# Fitting an antibody Fv to yeast YML108W

This site on YML108W, an uncharacterized Saccharomyces cerevisiae protein, posed a mixed chemical problem. Greasy side chains on a helix and a strand sat among charged ones, and covering such a surface means stripping water from both kinds.

Target sequence: SKSNTYRMLVLLEDDTKINKEDEKFLKGKPGKMHEFVDELILPFNVDELDELNTWFDKFDAEICIPNEGHIKYEISSDGLIVLMLDKEIEEVVEKVKKFVEENN

Starting Fv: VH: EVQLVESGAEVKKPGSSVKVSCKASGDSSNIGLVSWVRQAPGQGLEWMGGILAIFRTTNYAQKFQGRVTITADESTSTAYMELSSLRSEDTAVYYCAREILWFENRKDYHIYLDVWGQGTTVTVSS VL: QSALTQPASVSGSLGQSVTISCTGSSSDIRRGFYVSWYQQHPGKAPNLMIYDTNRASGVSNRFSGSKSGNTASLTISGLQAEDEADYYCSSTLKDGRLVFGGGTKLTVL

Structure prediction before any mutation:
Amino acid sequence: SKSNTYRMLVLLEDDTKINKEDEKFLKGKPGKMHEFVDELILPFNVDELDELNTWFDKFDAEICIPNEGHIKYEISSDGLIVLMLDKEIEEVVEKVKKFVEENN
Amino acid sequence: EVQLVESGAEVKKPGSSVKVSCKASGDSSNIGLVSWVRQAPGQGLEWMGGILAIFRTTNYAQKFQGRVTITADESTSTAYMELSSLRSEDTAVYYCAREILWFENRKDYHIYLDVWGQGTTVTVSS
Amino acid sequence: QSALTQPASVSGSLGQSVTISCTGSSSDIRRGFYVSWYQQHPGKAPNLMIYDTNRASGVSNRFSGSKSGNTASLTISGLQAEDEADYYCSSTLKDGRLVFGGGTKLTVL
């Protein structure tokens, strides 16, 4: 197929909100909510595995490892990456955006 | 939506090999993240191995090391699992499933299986 | 010898809640203890229900996942007849391999 460029959805945890649909079933434990912050276009397609790996090795070293325990991401072969930041590292959103910009 | 369609049932003799195919359809030339899981009659799920193309590797469960080979042909969006030196205890349903990788960092990933094939019954008898 | 331990069976009455546990060996399981849960009806392929504590797409909010230490739990509330199935937990080992628990048969009374 024509290239599916990888996209990164940036989500930020917002624990001040309670998922009302789940409140009753969680027996008083609130579910965590995430706020959609941004969608970032990455400089590689689903079939460019070397580029993906090189990019993520650097992303991991500069962003993920320094924030271990506070950041998670999910990669699917469909070209979607979901990056989830907890509330304690809200300021890292700007660093992620800058990293993507500087490594395009 | 992604769908995984597996090849038809097989009856095999002990000592032979079986090769099961798993074709992705819908939105996918993306056969590079696939696990194989089997289930003997009345038993639980048993992971056999999987392709992790983003790490350029194929992992196998220790139990199957040396007897199983998992490959993929991206041009046909098809993955294959070949199990050799078959025994009666290899009688089982064999599933392929799409892997989604969830990372805290590249060295601490977690796998979950979001789309499953319908299963291929392999019977090993003499 | 599974790195993940589940009870062999659990039961509950229609309309009630049940919880299925999955305990990982700390020596084998990756940090954070991320578990996925699969439902399997007889003769059918497994179906992803929960990954970590998130519901898979299309899964009823009657299903919830939680974890504490090395134990993950699947809770099914408002039990319905169709919830009668086998349930498996799964996790990634330290060496990157995937493992399933032994499975739990849920009987709805």

All structures and binding effects here were computed, and would need checking at the bench. Numbering runs sequentially along each chain, and "the parent" means the best design going into a round.

## Round 1: heavy-chain S28T, G32P, I54L and W102T

My read on these mutations: probably a gain in predicted affinity, so they were carried forward. In CDR-H2, L54 kept the contacts with target L52 and N53 and also reached I75. In CDR-H3, T102 still lay against target K72 and E74, trading tryptophan's contact with M84 for a hydrogen bond to E74. Either could have helped, while heavy-chain positions 28 and 32 made no lasting contact.

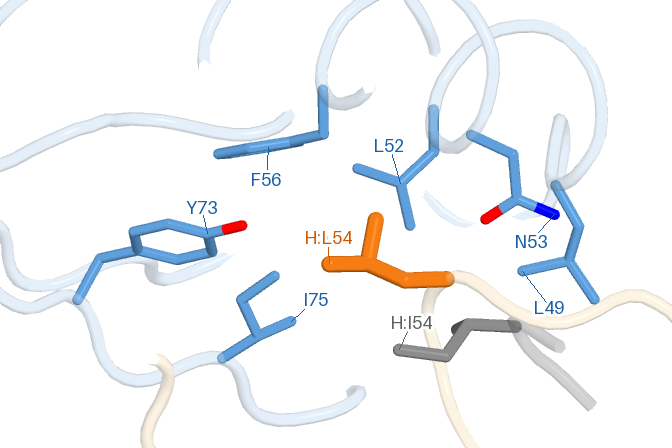
Heavy-chain I54L, old side chain in gray and new in orange, with target L52, N53 and I75 in blue. Throughout, dashed lines are the polar contacts of just the one model drawn; the text follows the consensus of the predictions, so the two can differ.

## Round 2: heavy-chain F55Q, L101V, F103W and N105V

The modeling suggested that this set greatly loosened binding, and it was dropped. In the parent, heavy-chain L101 and F103 paired backbone to backbone with target I75 and Y73. The variant could not be placed reliably, so disruption of that pairing is only a guess.

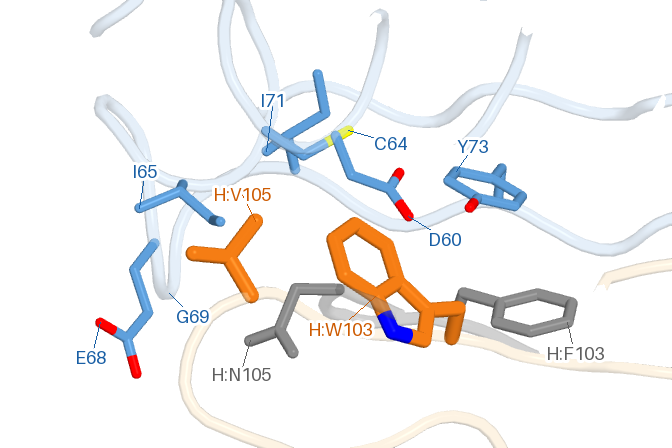
Heavy-chain N105V and F103W with target D60, I65 and Y73.

## Round 3: heavy-chain T28S, L54N and T102W, light-chain I29L

The predicted interaction with this variant suffered, and the parent stayed. Heavy-chain N54 lost leucine's packing against target L52 and I75, W102 gave up the hydrogen bond to target E74, and the binding orientation moved. The other two positions hardly engaged the target, making them less likely culprits.

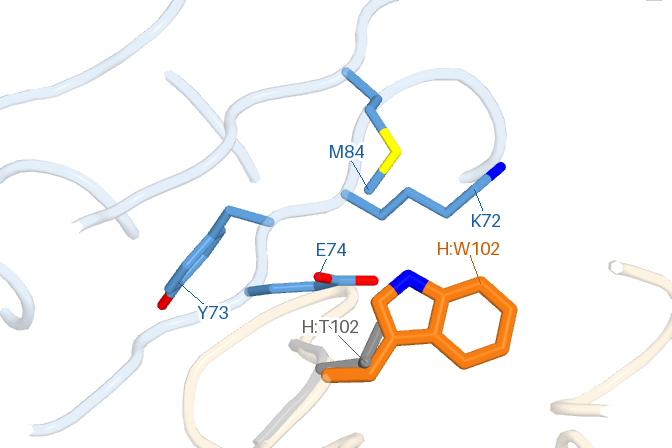
Heavy-chain T102W with target K72, E74 and M84.

## Round 4: heavy-chain D27H and F55H, light-chain R55W

Summary for this trio: a neutral change in predicted binding, not kept. Light-chain W55 settled onto the target's G28–P30 stretch, while both histidines only grazed the surface. Losses elsewhere, including the salt bridge from heavy-chain R56 to target D50, may have canceled the new packing.

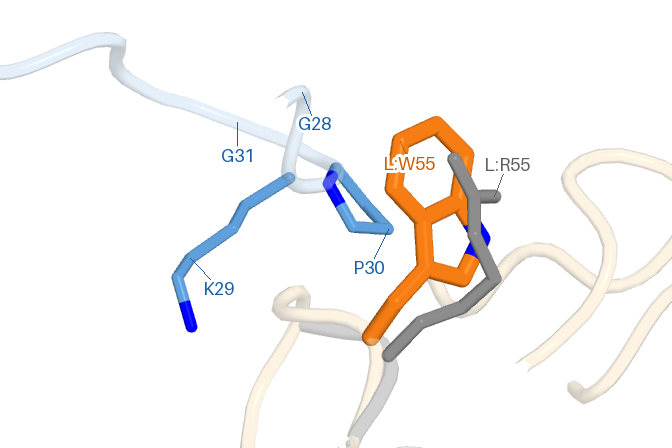
Light-chain R55W with target G28, K29 and P30.

## Round 5: heavy-chain S29F and L54N, light-chain R30G

With these mutations in, what we saw was steady predicted binding, so the parent remained. Heavy-chain N54 again lost the hydrophobic contacts, but in a shifted pose F29 in CDR-H1 leaned on target S77, possibly compensating. Light-chain position 30 had no stable contact either way.

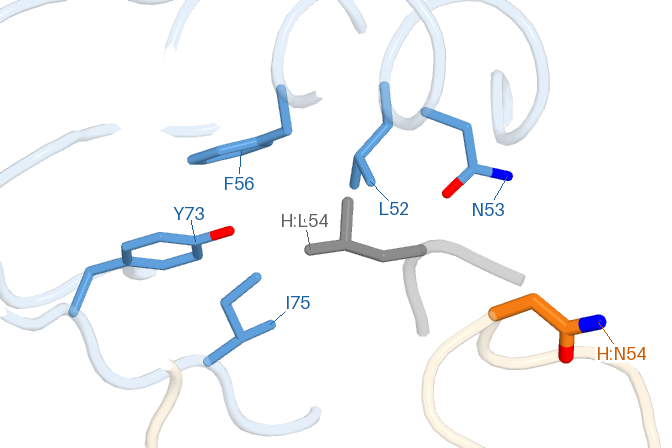
Heavy-chain L54N with target L52, N53 and I75.

## Round 6: light-chain N54W

Introducing N54W left computed binding about where it was, and it was not adopted. The CDR-L2 tryptophan covered target K32 and H34, but the Fv moved and heavy-chain R56 swapped its salt bridge to target D50 for hydrogen bonds to the target backbone. It looked like an even trade.

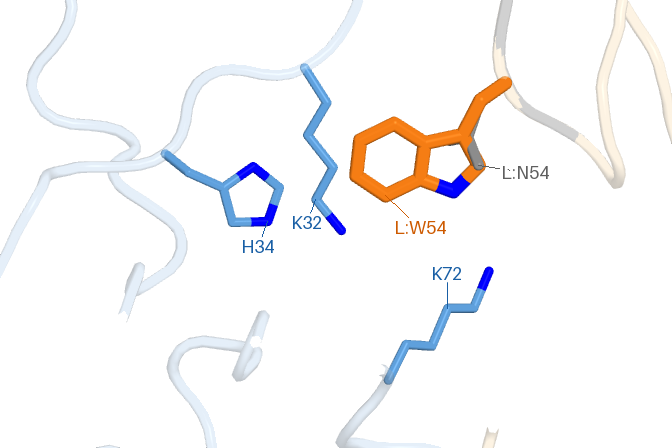
Light-chain N54W with target K32 and H34, the parent overlaid on the new pose.

## Round 7: heavy-chain A53L, L101Y and N105Y, light-chain N54Q

My read on this set: probably no real difference in predicted affinity, so the parent stood. Heavy-chain L53 reached target L49 and I75, Y105 engaged target E68 instead of D60, and Y101 preserved the backbone pairing. Light-chain Q54 met target P30. Against that, heavy-chain L54 and F103 each lost some packing, perhaps offsetting the gains.

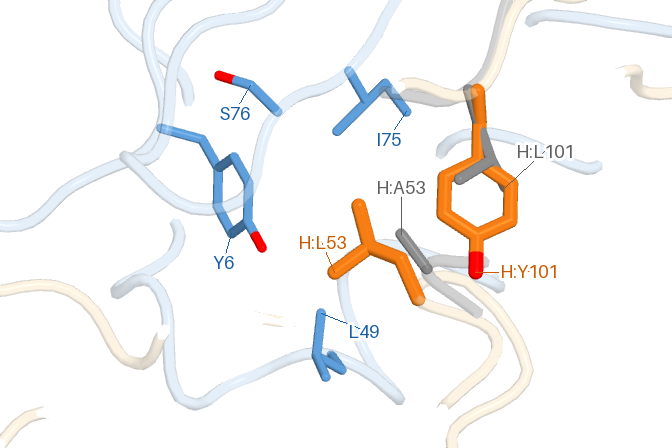
Heavy-chain L101Y and A53L with target L49, I75 and S76.

## Round 8: heavy-chain S29F, L33S and T102V

The modeled complex suggested that these mutations tightened binding, and the variant became the parent. Their own contacts did not explain why: heavy-chain F29 only brushed the target, S33 lost leucine's contact with target S77, and V102 kept its packing but could not hydrogen-bond to target E74. New contacts from heavy-chain E104 and light-chain D52 to target K72 may have contributed.

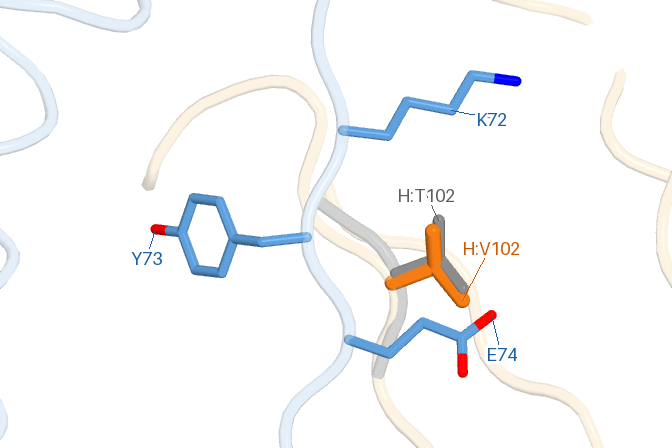
Heavy-chain T102V with target K72, Y73 and E74.

## Round 9: heavy-chain S33L and R106L

The modeled interaction with this double mutant suffered, and it was set aside. Heavy-chain L33 regained target S77. In CDR-H3, L106 stayed against target N53 and F56 but lacked arginine's hydrogen bond to N53 and salt bridge to D57. The pose also shifted and the recent contacts with target K72 disappeared, so this round alone could not assign blame.

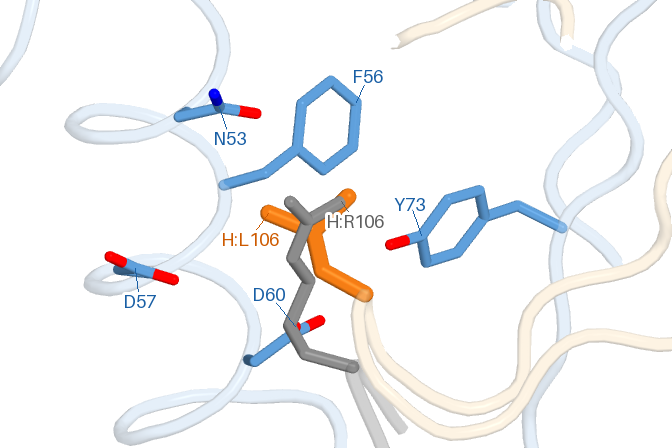
Heavy-chain R106L with target N53, F56 and D57.

## Round 10: heavy-chain R106L

Summary for R106L alone: a predicted improvement, carried forward. Leucine nestled against target N53, F56 and now Y73, with its backbone hydrogen-bonding to D60 and Y73. Exposed salt bridges often barely repay their desolvation cost, so covering aromatic surface may have been the better deal. The comparison also implicated S33L in round 9, at least in that background.

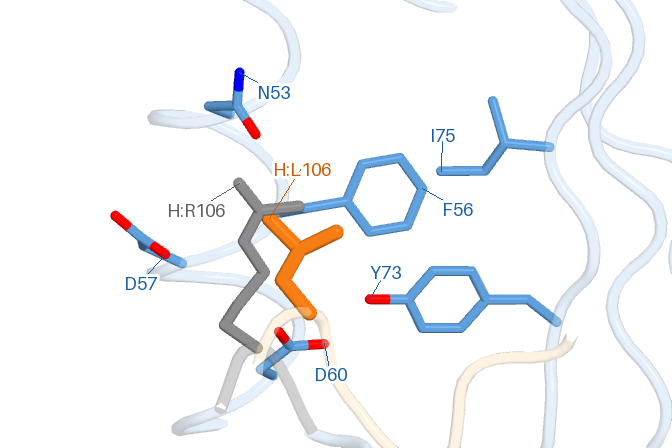
Heavy-chain R106L with target F56, D60 and Y73.

## Round 11: heavy-chain A53V, F103W and E104Q, light-chain R31N

Once these went in, we saw far looser predicted binding, and they were discarded. In the parent, heavy-chain F103 rested on target Y73 and I75, heavy-chain E104 touched target K72, and light-chain R31 formed a salt bridge with target E68. No trustworthy complex emerged for comparison. F103W was shared with round 2, making the larger ring a suspect, though it was never tested alone.

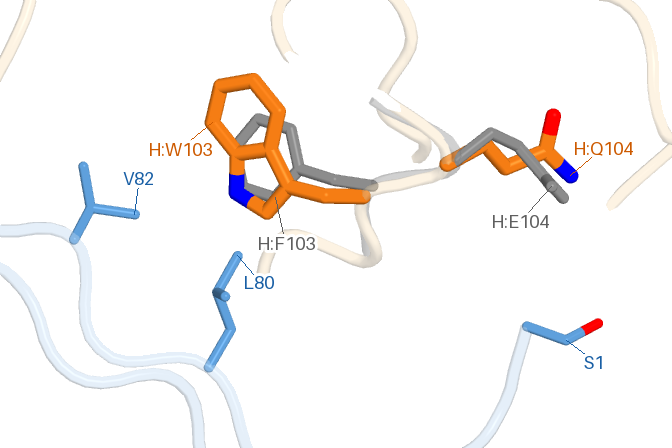
Heavy-chain F103W and E104Q with target S1, L80 and V82, the parent overlaid on the new pose.

## Round 12: heavy-chain L101F, V102T and Y112R

My read on these CDR-H3 mutations: probably a gain in modeled affinity, and they were kept. R112 replaced tyrosine's hydrogen bond and packing at target E74 with a salt bridge, and T102 restored a hydrogen bond to the same residue. F101, like the leucine before it, only skimmed the target strand. Better pairing with that carboxylate was a plausible cause, although the pose moved too.

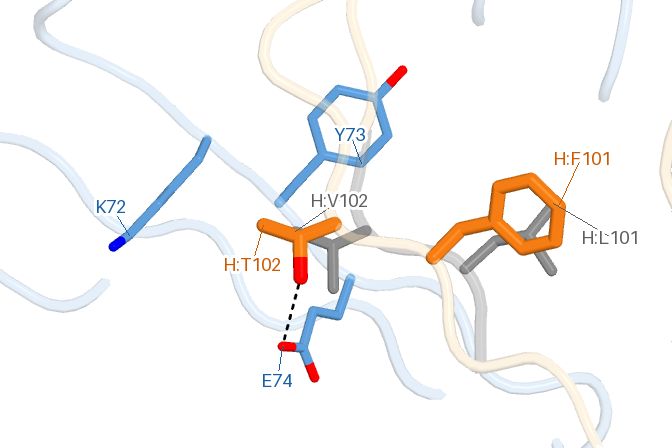
Heavy-chain V102T and L101F with target K72, Y73 and E74.

## Round 13: heavy-chain S33L and E104Y

The modeled complex suggested tighter binding for this pair, giving a new parent. Heavy-chain Y104 lay against target K72, which glutamate had by then only grazed; aromatic rings suit lysine's long aliphatic stem. Heavy-chain L33 gained target S76 and S77. As the Fv resettled, its L54 picked up target L52 and F56 while its T102 lost the hydrogen bond. Either S33L depended on context or E104Y outweighed it.

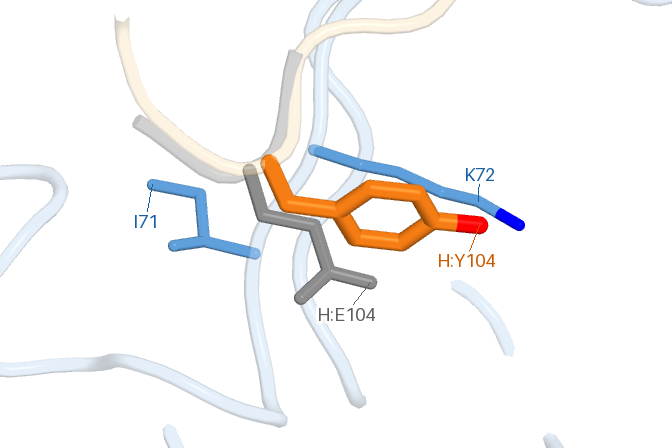
Heavy-chain E104Y with target I71 and K72.

## Round 14: heavy-chain F101L, T102Y and Y104E

The computed interaction with this variant suffered badly, so the parent held. Heavy-chain L101 kept its backbone bond and Y102 still touched target K72 and E74, but E104 largely let go of target K72. The bulkier residue at 102 may have driven the accompanying shift, which cost packing in CDR-H1 and CDR-H2.

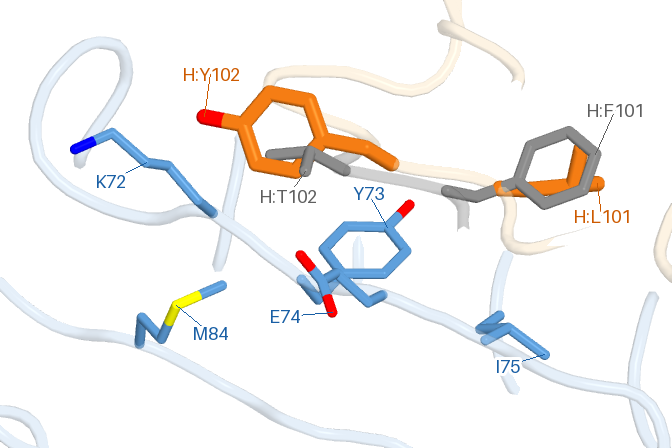
Heavy-chain T102Y and F101L with target K72, E74 and I75.

## Round 15: heavy-chain L54F, T102I and L106R

Summary for this combination: a large predicted setback, not retained. Heavy-chain F54 left target L52 and F56 for L49, S76 and S77, while heavy-chain L33 lost those same serines, suggesting displacement by the ring. Heavy-chain I102 packed much as threonine had. R106 recovered its salt bridge to target D57, which did not rescue the variant.

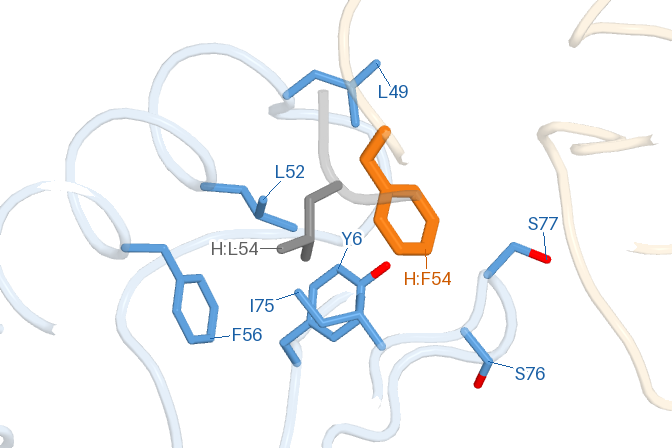
Heavy-chain L54F with target L49, L52, I75 and S77.

## Round 16: heavy-chain F55N and Y104Q, light-chain R55Y

With these introduced, predicted binding held steady, and the parent stayed. Heavy-chain N55 and Q104 retained only glancing contact with target N53 and K72, respectively. Light-chain Y55 gained a backbone hydrogen bond to target K29, which, along with new CDR-H1 contacts, may have made up the difference.

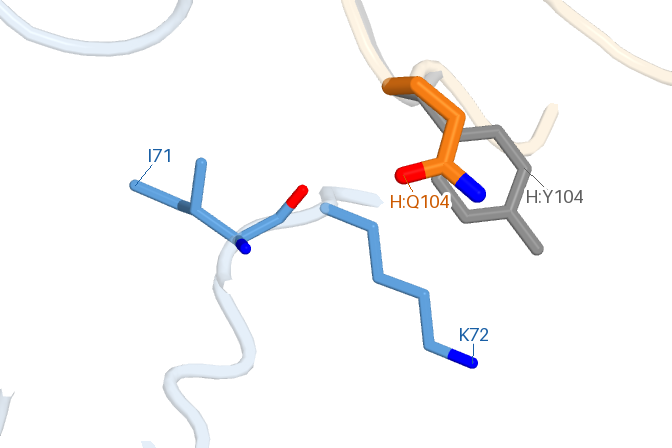
Heavy-chain Y104Q with target I71 and K72.

## Round 17: heavy-chain A53F, T102V and F103R

Introducing this set sharply lowered predicted binding, and it was rejected. Heavy-chain R103 formed salt bridges with target D57 and D60 but lost the backbone pairing with Y73. Heavy-chain F53 spread over target Y6, L49, L52 and I75, while V102 came off target K72. I suspect the added contacts could not repay disturbing the strand pairing.

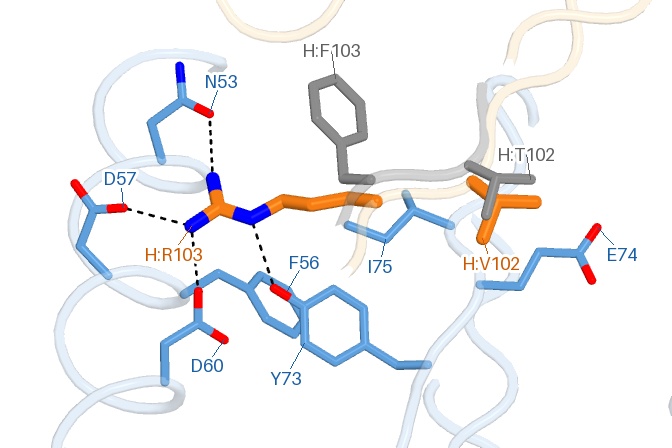
Heavy-chain F103R and T102V with target D57, D60, Y73 and E74, the parent overlaid on the new pose.

## Round 18: heavy-chain F55W

Introducing F55W raised predicted binding slightly, and it was kept. Phenylalanine had rested on target N53, whereas tryptophan only brushed L49 and N53. The benefit may have been indirect, since neighboring heavy-chain R56 gained a hydrogen bond to target Y6.

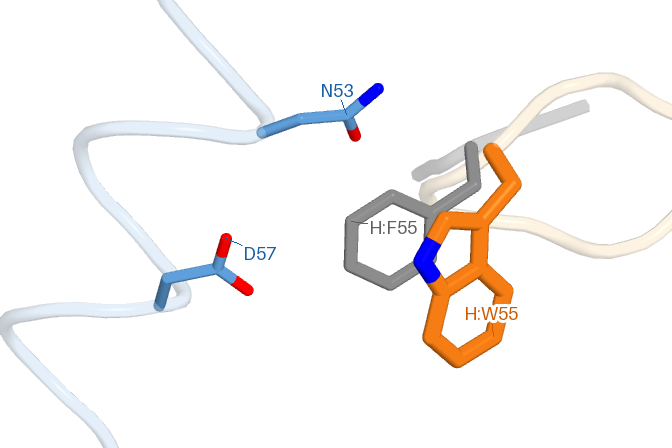
Heavy-chain F55W with target N53 and D57.

## The resulting design

The round 18 variant was the best overall, with a confidently modeled interface and far better predicted binding than the start. It carried heavy-chain S28T, S29F, G32P, I54L, F55W, L101F, W102T, E104Y, R106L and Y112R, with the light chain unchanged.

Final Fv: VH: EVQLVESGAEVKKPGSSVKVSCKASGDTFNIPLVSWVRQAPGQGLEWMGGILALWRTTNYAQKFQGRVTITADESTSTAYMELSSLRSEDTAVYYCAREIFTFYNLKDYHIRLDVWGQGTTVTVSS VL: QSALTQPASVSGSLGQSVTISCTGSSSDIRRGFYVSWYQQHPGKAPNLMIYDTNRASGVSNRFSGSKSGNTASLTISGLQAEDEADYYCSSTLKDGRLVFGGGTKLTVL

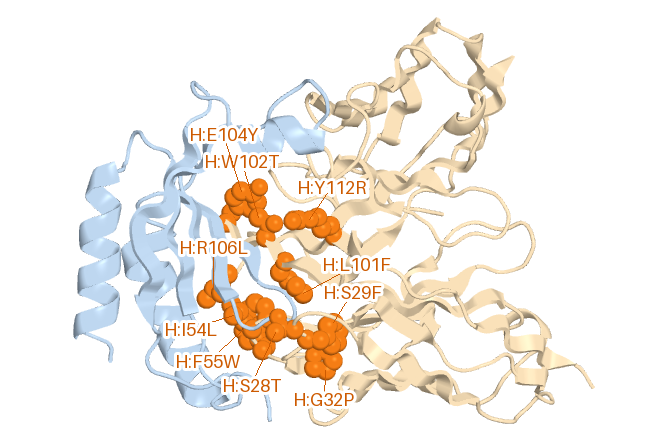
The whole final complex, target in pale blue and binder in pale orange, with side chains that differ from the start as orange spheres.

## What this target wants

The predictions favored a CDR-H3 running along the target strand, with heavy-chain 101 and 103 bonded through their backbones to target I75 and Y73. Within that loop they favored phenylalanine at 103, compact threonine or valine at 102, leucine over arginine at 106, and, less certainly, arginine at 112 facing target E74. Tyrosine at heavy-chain 104 suited target K72, though a glutamine variant did about as well.

Around that core, the best model placed heavy-chain L54 on target L52, F56 and I75, CDR-H1 against target S76 and S77, and light-chain R31 opposite target E68.

The disfavored variants carried tryptophan or arginine at heavy-chain 103, larger residues at 102, or phenylalanine at 54, always alongside other mutations. Extra CDR-L2 contacts brought no net predicted gain, and new salt bridges did not save variants that had lost core packing or backbone pairing.